# Shaping a minibinder against DELTA-sagatoxin-Srs1a-like

The target is DELTA-sagatoxin-Srs1a-like, a protein from perciform fish; the sequence used here may represent a single domain.

Target sequence: QGRDFISPSMPLESVLALNPSLSLALPHTSHCSINITNEGSTYDFGSPCAYMVSGVCTEPLPPLMESNSTGSALFTKTPHTARGAVGVFTYDLINKSTKNTTGKIAVMFSVPYDYNWFYNLYAVGIFDKSQACNYDLYRLMYYDSNGNFVRGNASGPSLTHTDGQVTIMATMSDSCQPIMKVVVKDN

The site consists mostly of loops, with contributions from helices and strands, and offers a mixture of aromatic, aliphatic and polar side chains. The starting design is a helical minibinder of 86 residues.

Starting sequence: MSIEARFREVMAIFSDPGYSKEELVAVFRENAELKRQVFAAQFRAKGEDPDDDEIDEMMVNFNLSIQHRPDKMRRLFRQALAALNQ

Here is the predicted structure of the unmutated complex.
Amino acid sequence: QGRDFISPSMPLESVLALNPSLSLALPHTSHCSINITNEGSTYDFGSPCAYMVSGVCTEPLPPLMESNSTGSALFTKTPHTARGAVGVFTYDLINKSTKNTTGKIAVMFSVPYDYNWFYNLYAVGIFDKSQACNYDLYRLMYYDSNGNFVRGNASGPSLTHTDGQVTIMATMSDSCQPIMKVVVKDN
Amino acid sequence: MSIEARFREVMAIFSDPGYSKEELVAVFRENAELKRQVFAAQFRAKGEDPDDDEIDEMMVNFNLSIQHRPDKMRRLFRQALAALNQ
Repeated sequence: QGRDFISPSMPLESVLALNPSLSLALPHTSHCSINITNEGSTYDFGSPCAYMVSGVCTEPLPPLMESNSTGSALFTKTPHTARGAVGVFTYDLINKSTKNTTGKIAVMFSVPYDYNWFYNLYAVGIFDKSQACNYDLYRLMYYDSNGNFVRGNASGPSLTHTDGQVTIMATMSDSCQPIMKVVVKDN
Repeated sequence: MSIEARFREVMAIFSDPGYSKEELVAVFRENAELKRQVFAAQFRAKGEDPDDDEIDEMMVNFNLSIQHRPDKMRRLFRQALAALNQ
């Protein structure tokens, strides 16, 4: 006797339990490694802020990035959770001559929980200095079309976004432990 | 049609190399509510209870995966359908 159905249809949970290849992969040690370079001469990057939707920042952003400097940061999945390393960070653009903040750069990353069914998504943009580094910024960069940013995926072309102050360029490797390289230069 | 029967039908479409990625995107959109339920069930099976915003993110990411990695998606669905039929 095979399996007798108690009802004419099975709930989705029962179907998924019978099919291990539909199961999400766990645990996963995903992270997003950031390499950011200030190639310009007009601005310093300061007052970093990170907002994590999921995961934690395990290697912090440098507090100041002067011209021709390179910094790094690491954002790591919380072990044994359903979420990956997902968030957004910002730097103030501080004009070196005036010492005034004239804008913000923002970087959004989404390294998903299950790399088999999902892939890495990221975005870079340039925002007004009053832009808060929060969930709304993350949602804007993740969901909205058009605006102060450009969004892509790790298997696609590099990203480039320009405003009146700087050009921000980025790439992201297509893996569960991607390296995102971000370069900012003067227009 | 039962949820199981619809899920099998959608899996068969996704596993068939005769469908273009554009056709797969259309099928995904036509079956969005089913796929949302599948994502929620997959996470609940792992002890998580995702909210609508998390499911929305998964839906966007999955649509992009179809567009950018259709051959990988077809292989994953073929494997899943074969396992279901065993």

Every structure and binding effect described here comes from prediction rather than measurement. Each trial makes substitutions in the best design so far, initially the starting design, which has no reliable placement on the target.

## Binder helices 1 and 3

Trial 1 makes M11W/E57L/F62V, and the call is that predicted binding goes down. Helix 1 gains a bulky ring, while helix 3 loses a charge and an aromatic side chain. Neither design docks convincingly, so contacts cannot explain the difference. The starting design stays.

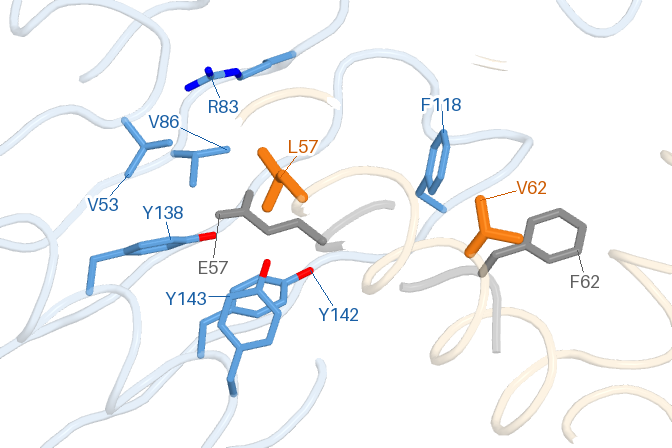
Binder substitutions E57L/F62V near target R83, F118 and Y142, with old side chains gray, new ones orange and target residues blue. Each close-up shows one of several predicted models, with close polar atoms joined by dashes; the text goes by what most predictions agree on, which may be fewer bonds.

Once E4Q/E54Y/D56M is introduced in trial 2, the modelled interaction strengthens. A defined pose appears, in which binder Q4 on helix 1 hydrogen-bonds to the backbone of target M10. On helix 3, binder Y54 lies against target R83 and hydrogen-bonds to the backbone of target A82, while binder M56 only grazes target Y143.

Tyrosine plausibly suits this spot because it offers arginine a flat surface and the backbone a hydroxyl. All three substitutions also remove negative charge, however, and none can take sole credit. They are carried forward together.

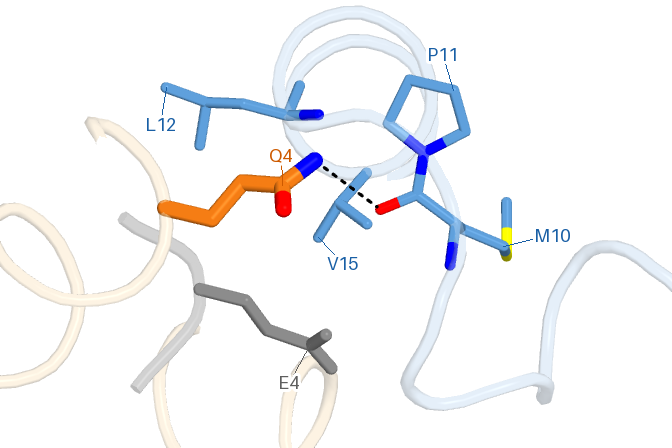
Binder E4Q beside target M10, P11, L12 and V15.

In trial 3, A45V/V60G/N61D greatly decreases the binder's predicted affinity. Binder A45 on helix 2 has no lasting contact, but V60 rests on target Y142 and Y143. Binder N61 meets target F118 and Y119, hydrogen-bonding to the latter's backbone. Glycine removes packing surface and tends to destabilize helices, while aspartate brings charge among aromatic rings. Either could explain why the variant loses its defined pose, and it is discarded.

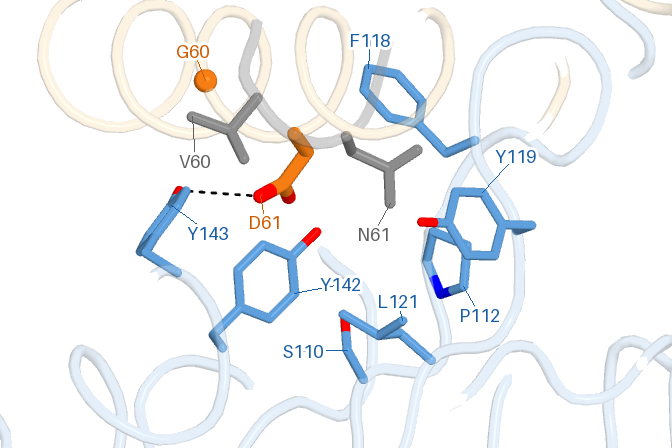
Binder V60G/N61D among target F118, Y119, Y142 and Y143.

Trial 4 changes the binder by F7L, and a large predicted impairment follows. On helix 1, binder F7 nestles against target L12 and L16, whereas the leucine variant cannot be placed reliably. Leucine is also hydrophobic, so the ring's reach or shape probably matters. F7 stays.

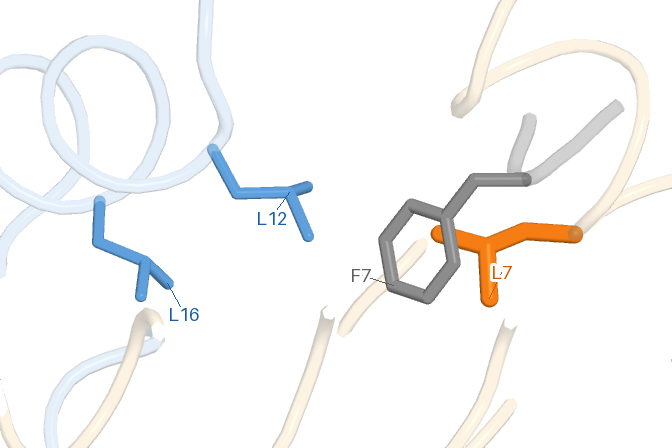
Binder F7L beside target L12 and L16.

## Around the target's aromatic loop

Checked in silico, N61S/F62W/S65T in trial 5 looks like a major downgrade. All three positions lie on helix 3. Binder N61 and S65 hydrogen-bond to the backbones of target Y119 and W117, respectively, and binder F62 fits against target W117 and F118. Serine may be too short, tryptophan too large, or branched threonine awkward in the helix. The variant has no dependable pose to distinguish these possibilities and is dropped.

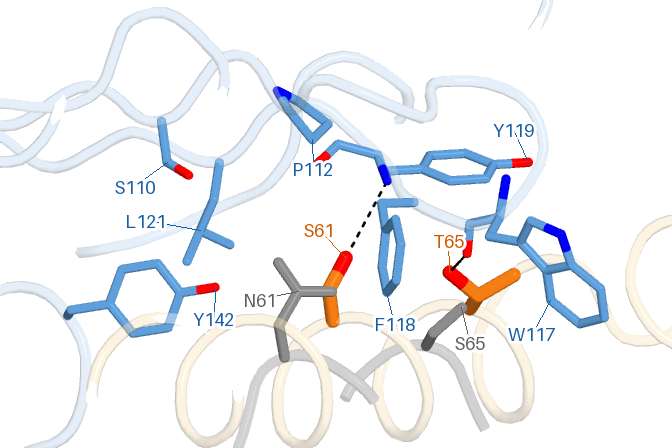
Binder N61S/S65T near target W117, F118 and Y119.

Relative to the best design so far, F62L/L64Y/F77Y in trial 6 is predicted to bind worse. It removes the binder's F62 ring and adds hydroxyls at two nonpolar positions: L64, which touches target Y119 and L121, and helix 4's F77, which touches target W117. Disturbed hydrophobic packing is a reasonable guess, though the variant's placement is uncertain. It is not kept.

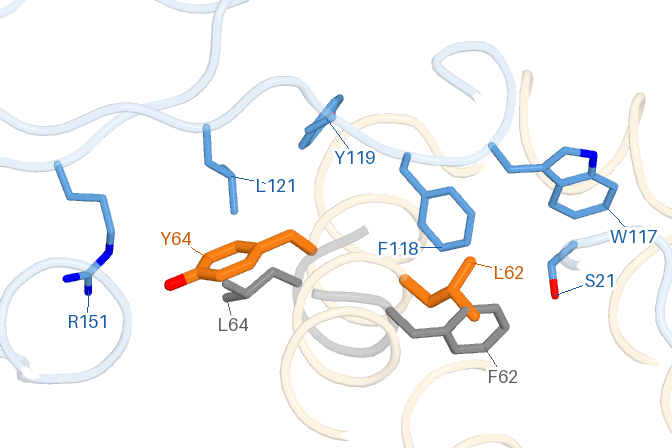
Binder F62L/L64Y near target W117, F118, Y119 and L121.

For D53L/E57A/K72E in trial 7, the computed verdict is that binding falls sharply. Binder D53 only skims the target, but E57 hydrogen-bonds to target Y138 and lies against both that ring and target Y142. On helix 4, binder K72 touches target N116. Alanine cannot reproduce glutamate's side-chain contacts, and the charge reversal at binder position 72 may add to the cost. No clear pose remains, and the set is rejected.

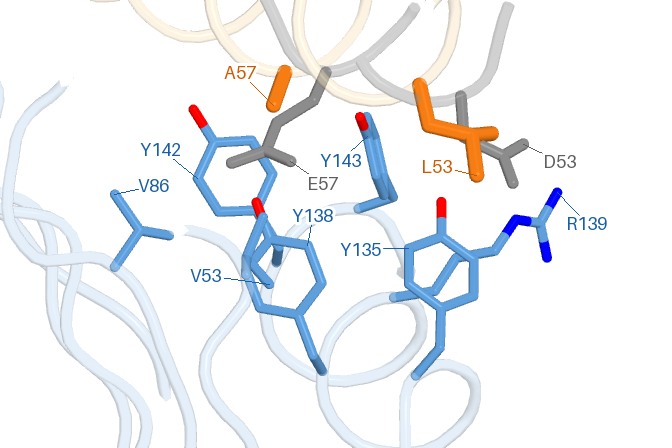
Binder D53L/E57A facing target Y135, Y138, R139, Y142 and Y143.

## Binder helix 4

Once F77Y is introduced alone in trial 8, the predicted interaction weakens greatly. One added hydroxyl on the ring that meets target W117 is enough to unsettle the pose, perhaps because it would be buried without a partner. Trial 6 includes this substitution yet loses less, which suggests that effects do not simply add. Binder F77 stays.

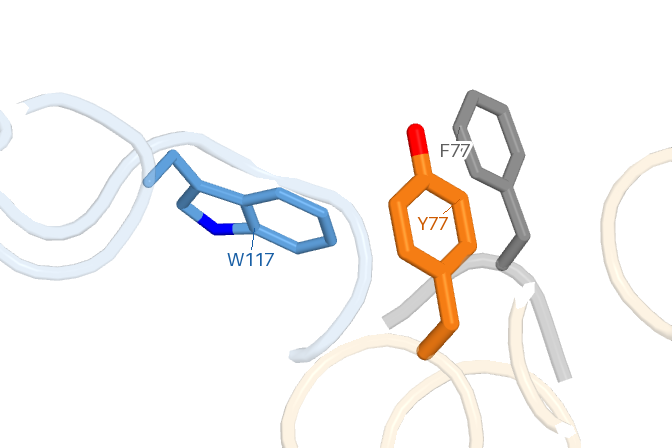
Binder F77Y beside target W117.

In trial 9, L84F steeply lowers the binder's expected affinity. Binder L84, near the end of helix 4, contacts target V15, while the variant finds no trustworthy placement. A larger, rigid ring may not fit there, so leucine is retained.

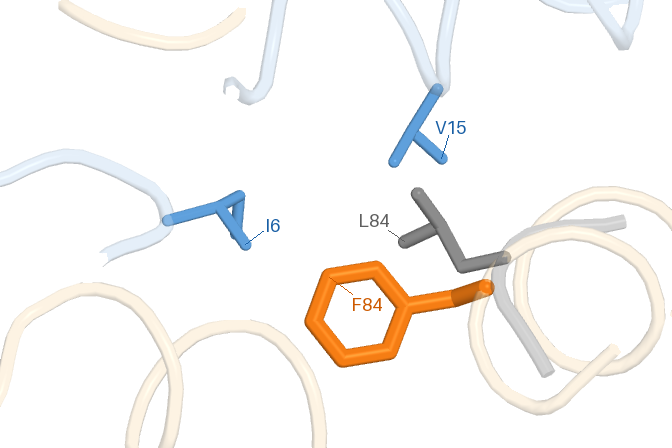
Binder L84F near target I6 and V15.

## The target's R83 loop and neighboring surfaces

Trial 10 alters the binder by E48D/S65V/H68F, and modelled binding suffers badly. The binder's loop residue E48 forms a salt bridge with target R83 and a hydrogen bond to the backbone of target A82. Aspartate keeps the charge but may not reach both. Valine cannot make serine's hydrogen bond to target W117, and phenylalanine replaces a polar ring against target Y119. With the pose now uncertain, the causes cannot be separated, and the set is dropped.

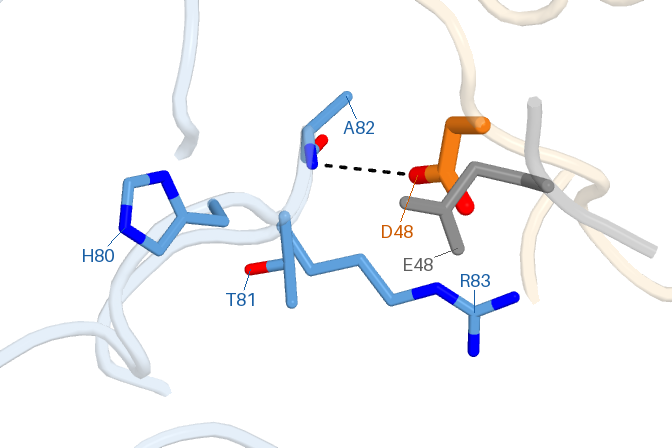
Binder E48D beside target H80, T81, A82 and R83.

Evaluated computationally, K46S in trial 11 looks like an upgrade. On helix 2, binder K46 lies against target L26, A82 and Y113; the smaller serine touches target T81 instead, and the pose shifts. Binder Q42 gains a hydrogen bond to target Y113, binder F43 moves from target Y113 to R83, and binder D51 forms a salt bridge with that arginine.

Some packing is lost, including binder A41 against target E13. Even so, removing a long, positive side chain may let the binder settle better around target R83. S46 is carried forward.

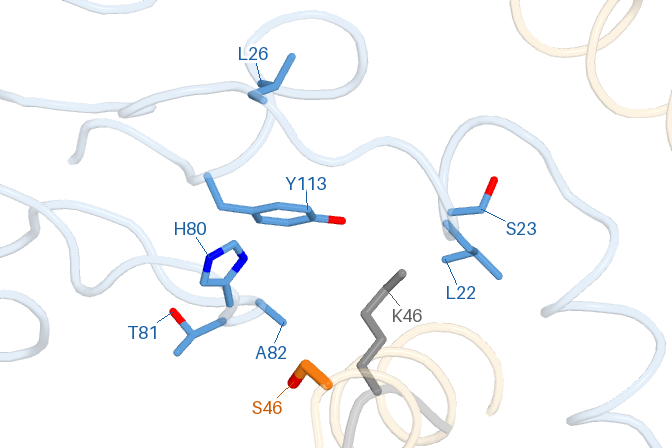
Binder K46S near target L26, T81, A82 and Y113.

Compared with this new best design, Q42M/M56D/L76M in trial 12 is expected to bind better. Binder position 42 gives up its hydrogen bond to target Y113 and its contact with target L22, and now fits among target L24, Y113, W117 and F118. Flexible, nonpolar methionine plausibly suits this aromatic cluster.

Binder position 56 returns to aspartate and only brushes target Y143, while binder M76 keeps leucine's contacts with target N116 and W117. The pose shifts again, bringing binder V38 and F39 onto target W117. All three substitutions are kept, though their separate effects are unknown.

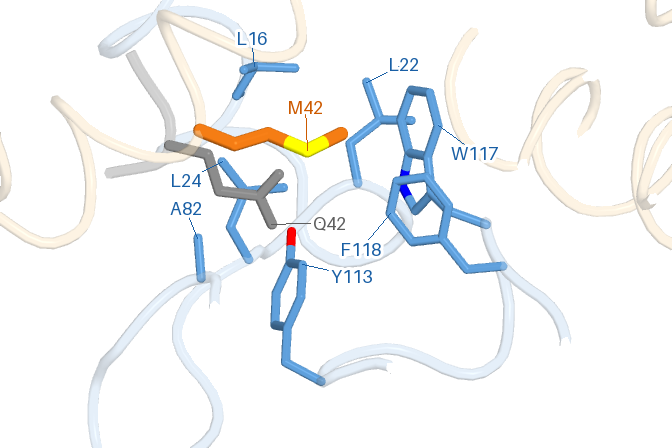
Binder Q42M among target L22, L24, Y113, W117 and F118.

The call for Y54S/M58V/F62I in trial 13 is that predicted binding drops steeply. Binder Y54 now rests on target V53 and R83 and hydrogen-bonds to the backbone of target G84. Binder M58 and F62 both meet target F118. Each replacement is smaller, so lost packing along helix 3 may explain why no convincing pose survives. The set is discarded.

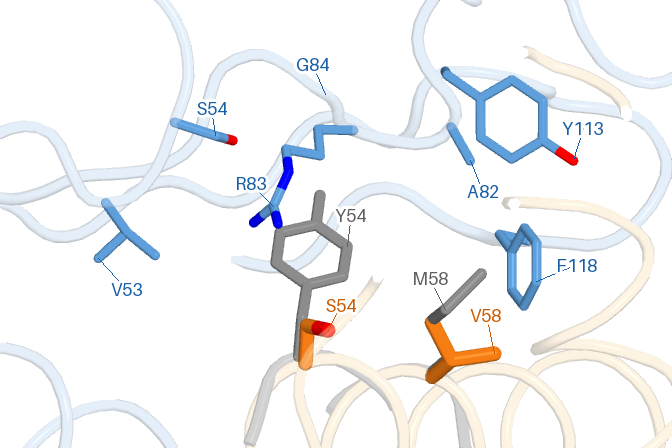
Binder Y54S/M58V, laid onto the earlier design's pose, near target V53, R83, G84 and F118.

## The rim of the interface

With S2D introduced in trial 14, the modelled interaction persists essentially unaltered. Binder S2, just before helix 1, has no stable contact, and aspartate scarcely reaches target P8. Elsewhere, binder Q4 gains a hydrogen bond to the backbone of target S7, while binder N61 loses contact with target L121. These changes may offset each other, and S2 stays.

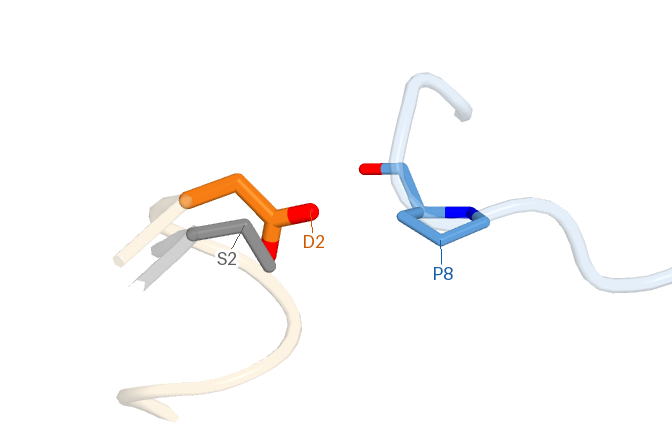
Binder S2D near target P8.

In trial 15, Q67E increases the binder's predicted affinity. Neither side chain at this helix 3 position touches the target consistently, so contacts do not explain the gain. Longer-range electrostatics or helix stability might contribute. E67 is carried forward.

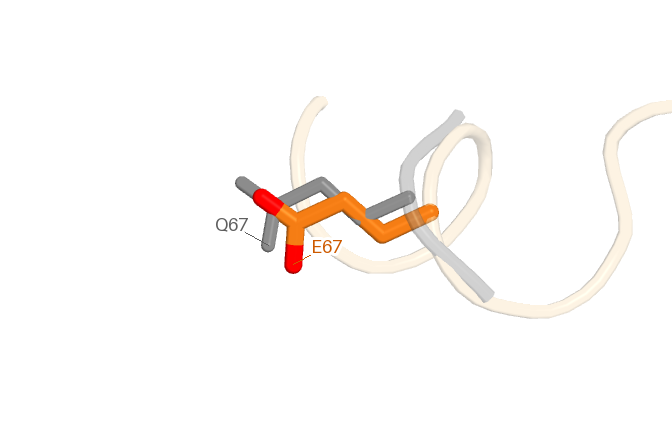
Binder Q67E, with no target residue close enough to be drawn.

Trial 16 changes the binder by K35F, and computed binding improves. On helix 2, lysine makes no sustained contact, whereas phenylalanine lies against target W117. The new ring probably extends the hydrophobic enclosure around that tryptophan, and F35 is kept.

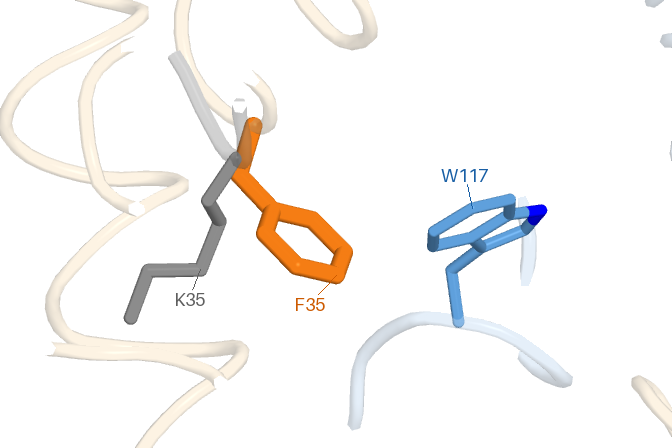
Binder K35F beside target W117.

## The whole interface

The best design overall comes from trial 16. It carries E4Q/K35F/Q42M/K46S/E54Y/Q67E/L76M, has a confidently modelled interface, and is predicted to bind far better than the start.

Final sequence: MSIQARFREVMAIFSDPGYSKEELVAVFRENAELFRQVFAAMFRASGEDPDDDYIDEMMVNFNLSIEHRPDKMRRMFRQALAALNQ

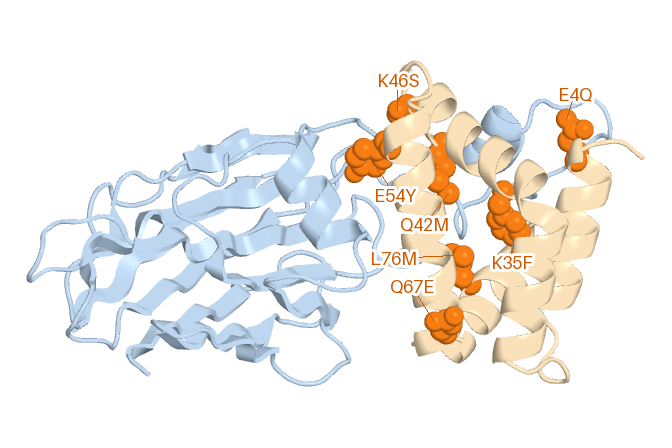
The final complex, with the target pale blue, the binder pale orange and side chains that differ from the start as orange spheres.

The predictions favor a hydrophobic cradle around target W117 and F118, built from binder phenylalanines 35, 39, 62 and 77 and methionines 42, 58, 73 and 76. Beside it, the binder's neutral polar N61 and S65 hydrogen-bond to the target backbone, while its E57 and V60 engage the target's Y138, Y142 and Y143 patch.

Around target R83, they favor acidic side chains at binder positions 48 and 51, tyrosine at 54 and a small serine at 46. Binder Q4, F7 and L84 meet the target's N-terminal region, and glutamate is preferred at binder position 67 without direct contact.

The clearest things to avoid in the binder, according to single-substitution predictions, are leucine at 7, tyrosine at 77, phenylalanine at 84 and lysine at 35 or 46. Trimming the contact face of helix 3 is also disfavored, although that evidence comes only from combined substitutions.